Q: The target is a rhodanese domain-containing protein from Actinomycetota: MGDIPQVPATELPDDFTDEPGRVLLDVREDDEWNAGHVRGALHIPLGEIPARLDEIDLDSELLVICHSSGRSMRVLQYLEQVGVDGSCVRGGMLAWLENEKPVQTGSGDSRSSDAGSSGDAK

The starting binder is a nanobody, numbered sequentially: EVQLVESGGGLVQPGGSLTLSCAASGFTISGYVMAWYRQAPGKKRELVAYILADGRTNYMKSVKGRFTISRDNAKNSVYLQMNSLRAEDTAVYYCAAFGPIYRPPYWGQGTLVTVSS

Predicted complex (target, then binder):
Amino acid sequence: MGDIPQVPATELPDDFTDEPGRVLLDVREDDEWNAGHVRGALHIPLGEIPARLDEIDLDSELLVICHSSGRSMRVLQYLEQVGVDGSCVRGGMLAWLENEKPVQTGSGDSRSSDAGSSGDAK
Amino acid sequence: EVQLVESGGGLVQPGGSLTLSCAASGFTISGYVMAWYRQAPGKKRELVAYILADGRTNYMKSVKGRFTISRDNAKNSVYLQMNSLRAEDTAVYYCAAFGPIYRPPYWGQGTLVTVSS
Repeated sequence: MGDIPQVPATELPDDFTDEPGRVLLDVREDDEWNAGHVRGALHIPLGEIPARLDEIDLDSELLVICHSSGRSMRVLQYLEQVGVDGSCVRGGMLAWLENEKPVQTGSGDSRSSDAGSSGDAK
Repeated sequence: EVQLVESGGGLVQPGGSLTLSCAASGFTISGYVMAWYRQAPGKKRELVAYILADGRTNYMKSVKGRFTISRDNAKNSVYLQMNSLRAEDTAVYYCAAFGPIYRPPYWGQGTLVTVSS
């Protein structure tokens, strides 16, 4: 088992909606997500990861975020066993908020709010 | 006791076909992500394909279009249909089952596939 890389929130964009080649995966529960999350993140609660594995783009750089780091590390250990590598966002949403980075609220968020795309992407 | 048992490996000529089977006992595969891995001599084990509990699939680039993973939950079995086989497909093939995130995966013992003239 190798070390799982960690990336500080300060090195990440505020919004992942238009980040081709990079996926921010938020593994917190629905209530945590609804209370505040990174715009453009992919939301899959930890317990749903096995059922929704195909939603994770294997060709993209994967970053995983939770409240602090415990759930993210567990998800990354699981994904490593399946053959998917990724990095943990150091300090999770706590660190994101401590560094005054913006959040979005609500349950049905789009990855993009562009003027021409109302059908949304999945 | 949980077991995954692979079968169907053997010697085949380039361009040929084989079907690998993986029979599970001691648990029901219906809720599991099932996968095939392979390990060639002197190389690391690599993911070949996986199939989700609801049947959605994914493949490594070198086998896409040639290999097909499938599952039969009623028979508690997973299959890998391998067509247009090449010498570089020679490896020991392993079946694996990935359940809930907090449970360790199950692994089979492997079946040898040799692609040679």

Where do they meet?

A: Mainly along target helices bearing L46, P50, L53 and D54, and R74, Y78, Q81 and V82. The binder's CDR2 faces the first group, while CDR3 reaches both. Every structure and outcome here is predicted; nothing is measured.

Q: Binder G99 in CDR3 hydrogen-bonds through its backbone to target Y78. Does binding get worse or better with G99I?

A: Far worse, the predictions say. No reliable bound arrangement emerges. The loop probably needs glycine's small size or backbone freedom.

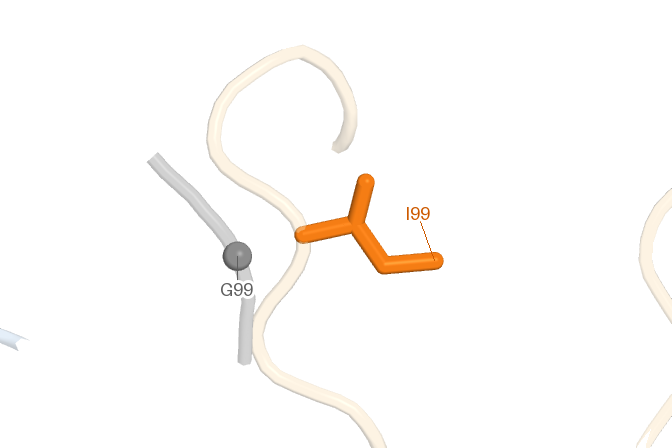
G99I is overlaid on the parent's pose, without nearby target residues; close-ups show old side chains gray, new ones orange and target residues blue. In every panel, a dashed line is a polar contact in that particular model; the text counts only contacts that most of the models share.

Q: Binder P100 only grazes target P50 and Y78. Does P100D bind better or worse than the parent, our best design so far?

A: Better; predicted binding improves, and P100D is kept. Aspartate grazes the same residues, so contacts don't explain the gain.

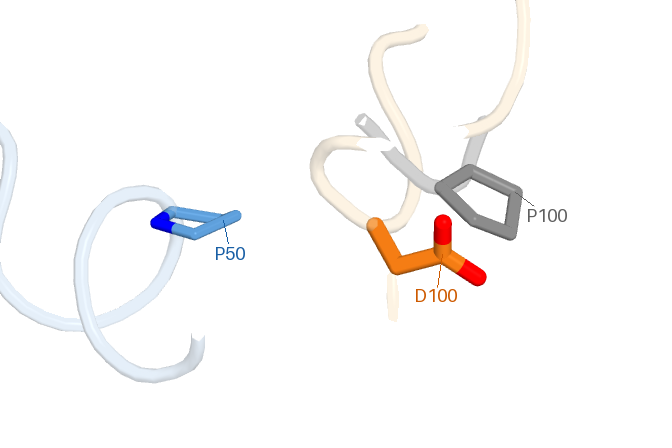
P100D is shown with target P50.

Q: In CDR3, F98 rests against target Y78, Q81 and V82, and I101 against target L46, I49, R74, V75 and Y78. Which direction does binding move with F98H plus I101V?

A: Sharply upward in the prediction, and both join the parent. H98 keeps the same partners, while V101 adds target P50. Smaller side chains may fit this largely nonpolar patch better, but neither substitution can be credited alone.

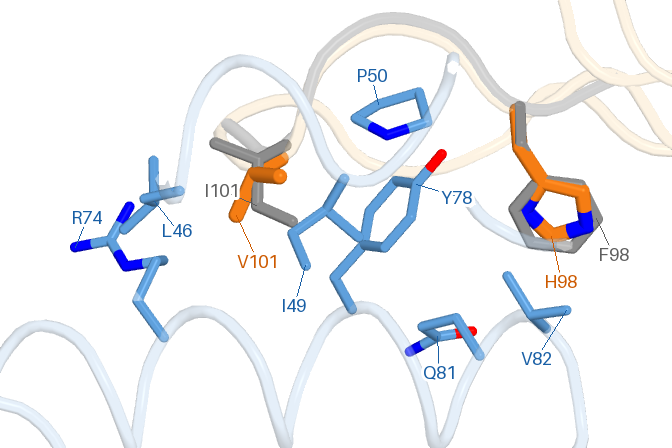
F98H and I101V are shown with target L46, P50, Y78, Q81 and V82.

Q: Binder Y50 in CDR2 now lies against target L53, D54 and L58, hydrogen-bonding to the backbone of the first two. How does Y50L affect complex formation?

A: It is predicted to be disfavoured. Leucine retains only target L53. Elsewhere, some contacts form, but binder Y37 and H98 lose their hold on target Q81, and H98 on Y78. Tyrosine's reach and hydroxyl probably help seat the binder.

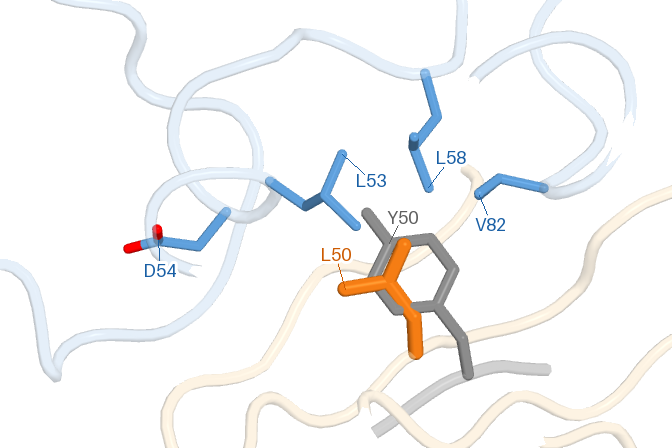
Y50L is shown with target L53, D54, L58 and V82.

Q: Binder N58 in CDR2 touches L58 in a target loop. Is N58K worse or better?

A: Most likely neither, by prediction, so the parent stays. Lysine keeps that contact and hydrogen-bonds to the target D54 backbone, but binder Y50 loses target L58, perhaps cancelling the benefit.

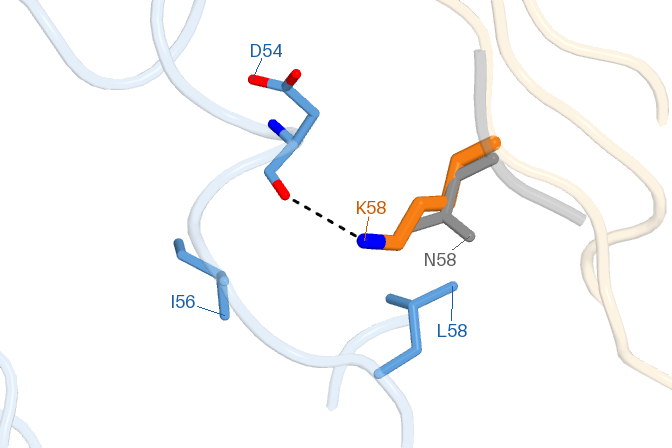
N58K is shown with target D54, I56 and L58.

Q: In CDR3, V101 nestles among target L46, I49, P50, R74, V75 and Y78, and P105 meets target Q81. Would V101D with P105N bind better or worse?

A: Much worse; computed binding drops, with no dependable pose. Burying a charge among nonpolar residues is probably costly, though losing the proline could also be responsible.

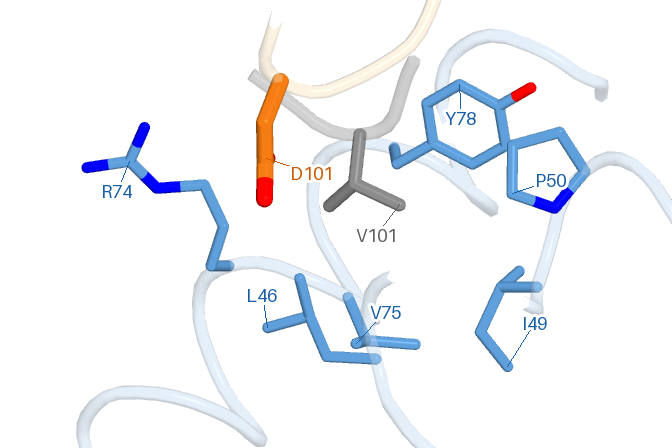
V101D is overlaid on the parent's pose beside target L46, I49, P50, R74, V75 and Y78.

Q: Binder V33 in CDR1 touches target P50, and L52 in CDR2 touches target L53 and D54. Where does binding move with V33L plus L52I?

A: Nowhere; it stays about flat in the prediction, and neither is kept. L33 shifts to target L53, I52 only skims the surface, and binder V101 loses target I49 and V75. The larger residue at 33 may offset looser packing elsewhere.

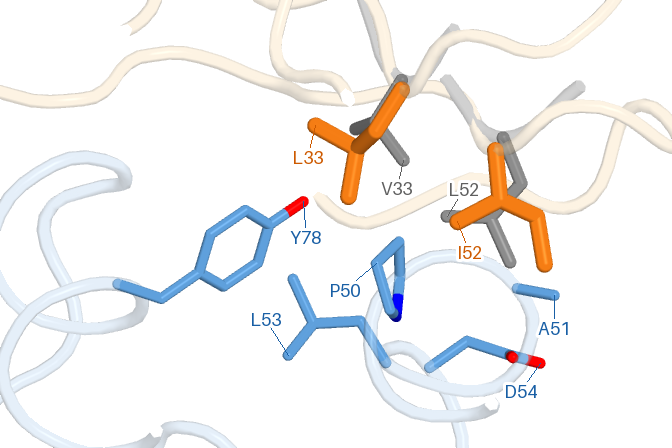
V33L and L52I are shown with target P50, A51, L53, D54 and Y78.

Q: Binder Y102 in CDR3 leans on target L46 and R74. What does Y102I do to complex formation?

A: It is predicted to be strongly disfavoured. Isoleucine hardly reaches R74, and binder G99 loses its hydrogen bond to target Y78, although binder K61 gains a salt bridge to target D59. The ring may brace CDR3.

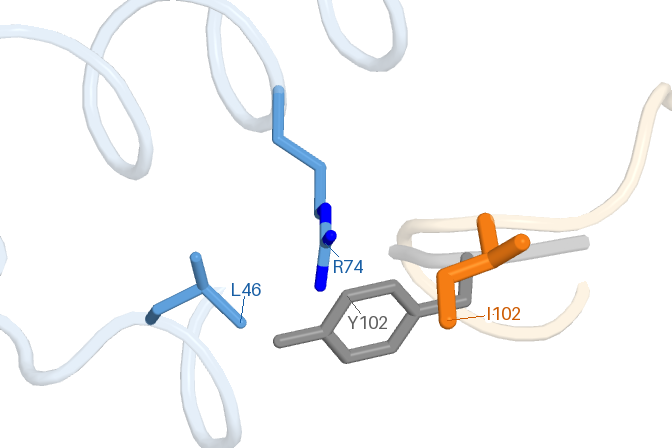
Y102I is shown with target L46 and R74.

Q: Binder Y50 holds target L53, D54 and L58, while binder P105 meets target Q81. Is Y50G with P105A worse or better?

A: Far worse by prediction, with no convincing complex. Glycine removes tyrosine's packing surface and alanine relaxes proline's backbone constraint; this round cannot separate their effects.

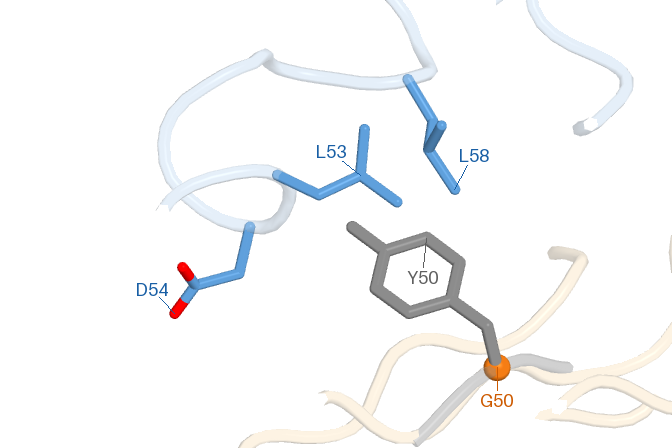
Y50G is overlaid on the parent's pose beside target L53, D54 and L58.

Q: The binder's own D54, in CDR2, has no lasting target contact. If I order D54S, should I expect better or worse binding?

A: Better; predicted binding improves, and D54S enters the parent. Serine makes no lasting contact either, so the cause is unclear. Removing a negative charge might ease repulsion from the target's D54.

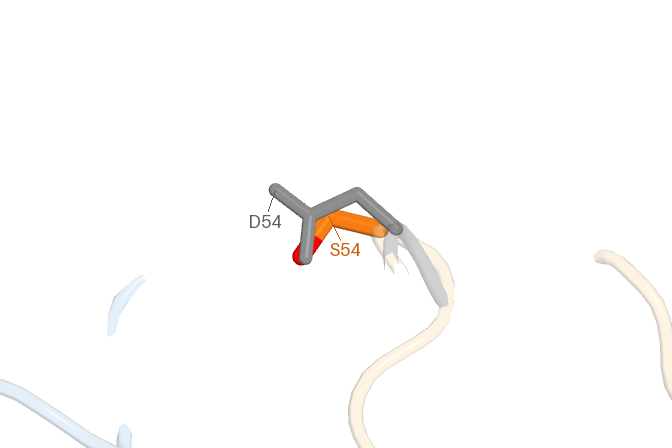
Binder D54S is shown with no target residue close enough to draw.

Q: Which way does binding move with P105Q alone, replacing the proline against target Q81?

A: Steeply downward, as modelled, and no pose can be trusted. Glutamine offers hydrogen bonds, but probably cannot hold the end of CDR3 in shape as proline does.

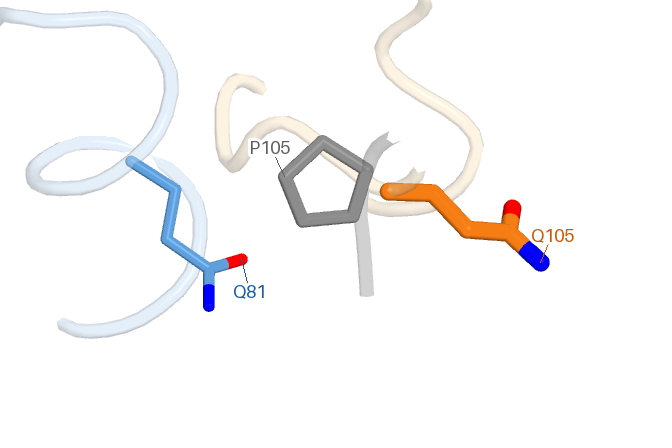
P105Q is overlaid on the parent's pose beside target Q81.

Q: Binder L52 sits against target L53 and D54. How does complex formation respond to L52Y?

A: It is predicted to be heavily disfavoured. The binder finds no clear placement, perhaps because an aromatic ring cannot fit leucine's space against the helix.

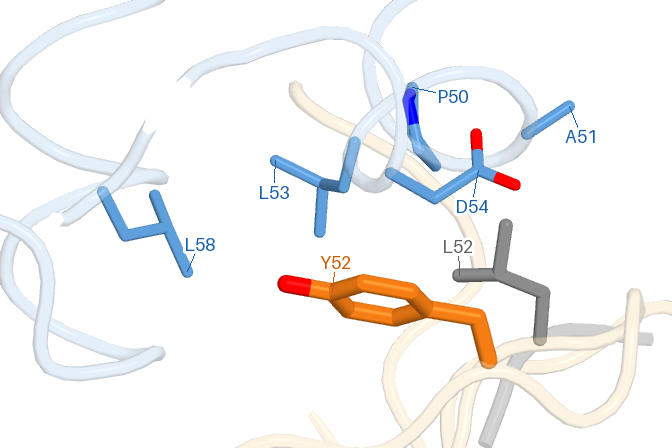
L52Y is shown with target P50, A51, L53, D54 and L58.

Q: Binder M34 in CDR1 makes no consistent contact, and R103 in CDR3 just brushes target Q81. Is M34L with R103S worse or better?

A: Most likely neither; predicted binding is similar, and the parent stands. Neither new residue engages the target, suggesting that both positions are peripheral.

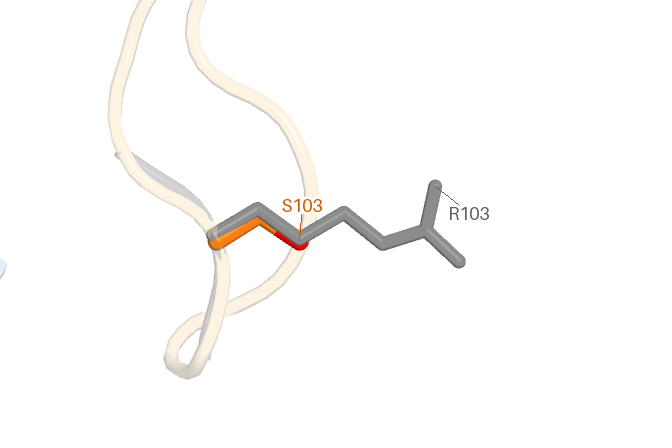
R103S is shown with no target residue close enough to draw.

Q: Returning to binder P105, beside target Q81, does P105L bind better or worse than the parent?

A: Far worse; computed binding drops, leaving no credible pose. Nonpolar leucine fails like polar glutamine, which points to proline's ring geometry as the important feature.

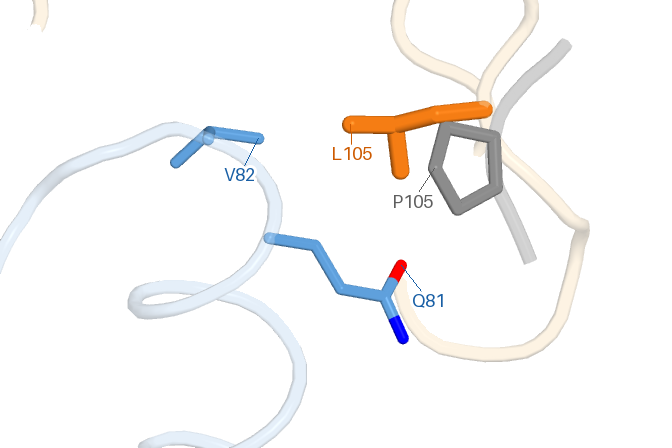
P105L is shown with target Q81 and V82.

Q: Binder R56 in CDR2 hydrogen-bonds to the target A51 backbone and lies against target D54, forming a salt bridge. Which direction does binding take with R56M?

A: Far downward, in the prediction. Methionine still touches D54 but makes neither polar link, and binder Y50 also loses that aspartate. Arginine's charged tip appears to anchor this edge.

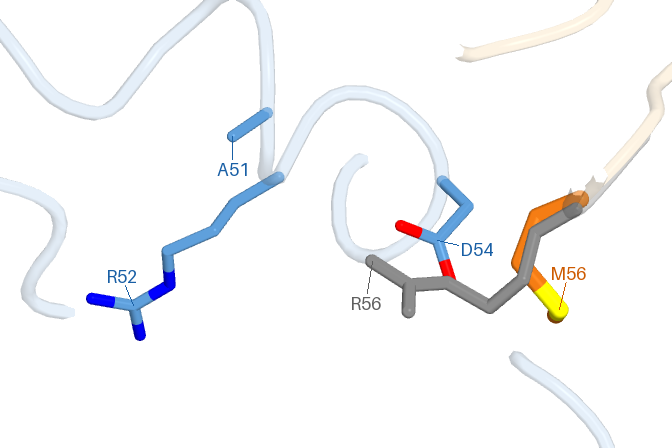
R56M is shown with target A51, R52 and D54.

Q: Take that same arginine, along with binder Y59, which grazes target L58. What is the outlook for complex formation with R56N plus Y59V?

A: It is predicted to be disfavoured. N56 hydrogen-bonds to target D54, without the salt bridge or A51 bond, and V59 makes no stable contact. Binder Y50 loses target D54, and binder M60 replaces N58 against target L58. Asparagine may partly stand in for arginine, though Y59V clouds that reading.

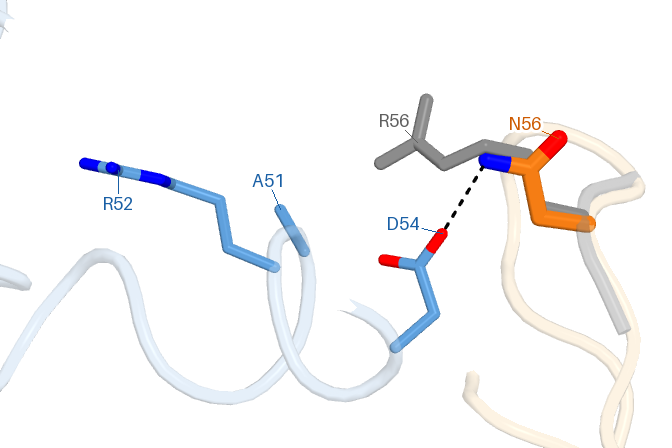
R56N is shown with target A51, R52 and D54.

Q: Does binding get worse or better with L52H, changing the leucine against target L53 and D54?

A: Much worse, the predictions indicate, with no well-defined complex. As with tyrosine, a flat ring bearing polar atoms seems a poor replacement for leucine.

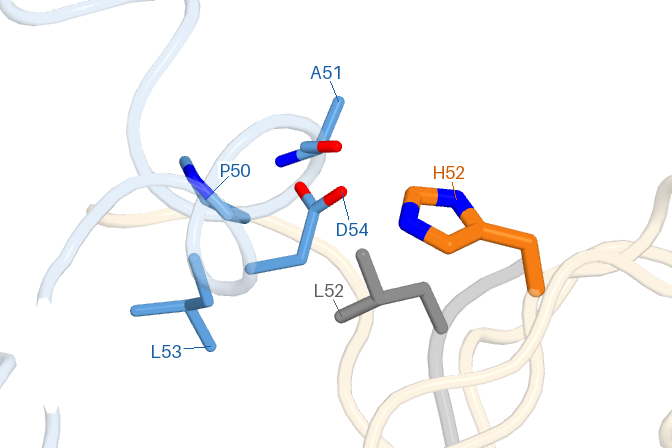
L52H is shown with target P50, A51, L53 and D54.

Q: And Y102H, at the binder tyrosine touching target L46 and R74: better or worse than the parent?

A: Neither; predicted binding is about the same, so tyrosine stays. Histidine loses L46 but rests against R74 and hydrogen-bonds to it. Compared with isoleucine, this suggests that a flat ring suits the position.

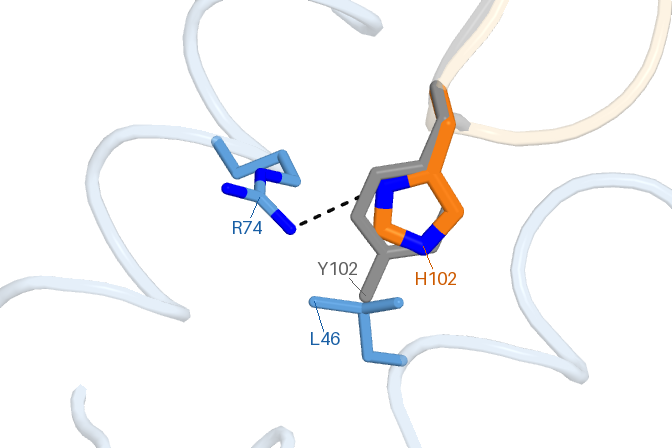
Y102H is shown with target L46 and R74.

Q: Which design comes out best overall?

A: The one carrying D54S, F98H, P100D and I101V, predicted to bind far better than the start: EVQLVESGGGLVQPGGSLTLSCAASGFTISGYVMAWYRQAPGKKRELVAYILASGRTNYMKSVKGRFTISRDNAKNSVYLQMNSLRAEDTAVYYCAAHGDVYRPPYWGQGTLVTVSS

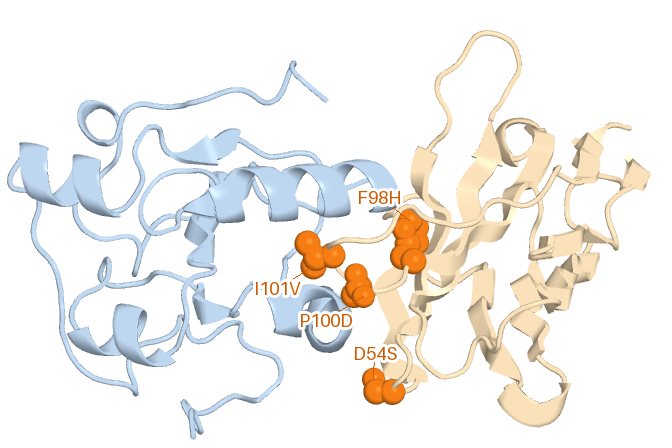
The final complex shows the target pale blue and the binder pale orange, with side chains differing from the start as orange spheres.

Q: What does this target want from a binder?

A: In CDR3, the predictions favour H98 paired with compact, nonpolar V101 around target Y78, and a tyrosine or histidine ring at 102 against target R74. They also favour G99 and P105, probably for loop shape.

In CDR2, they favour Y50 for packing and hydrogen bonds, aliphatic L52 against the helix, and positively charged R56 facing target D54. Binder V33 adds contact with target P50, and framework Y37 hydrogen-bonds to the backbone of target Q81 and V82. Binder D100 and S54 help despite little or no direct contact.

The predictions argue against bulk at 99, aromatic rings at 52, leucine at 50, isoleucine at 102, and replacing R56 or P105. A charge at 101 also looks risky, though that evidence comes only from a paired substitution.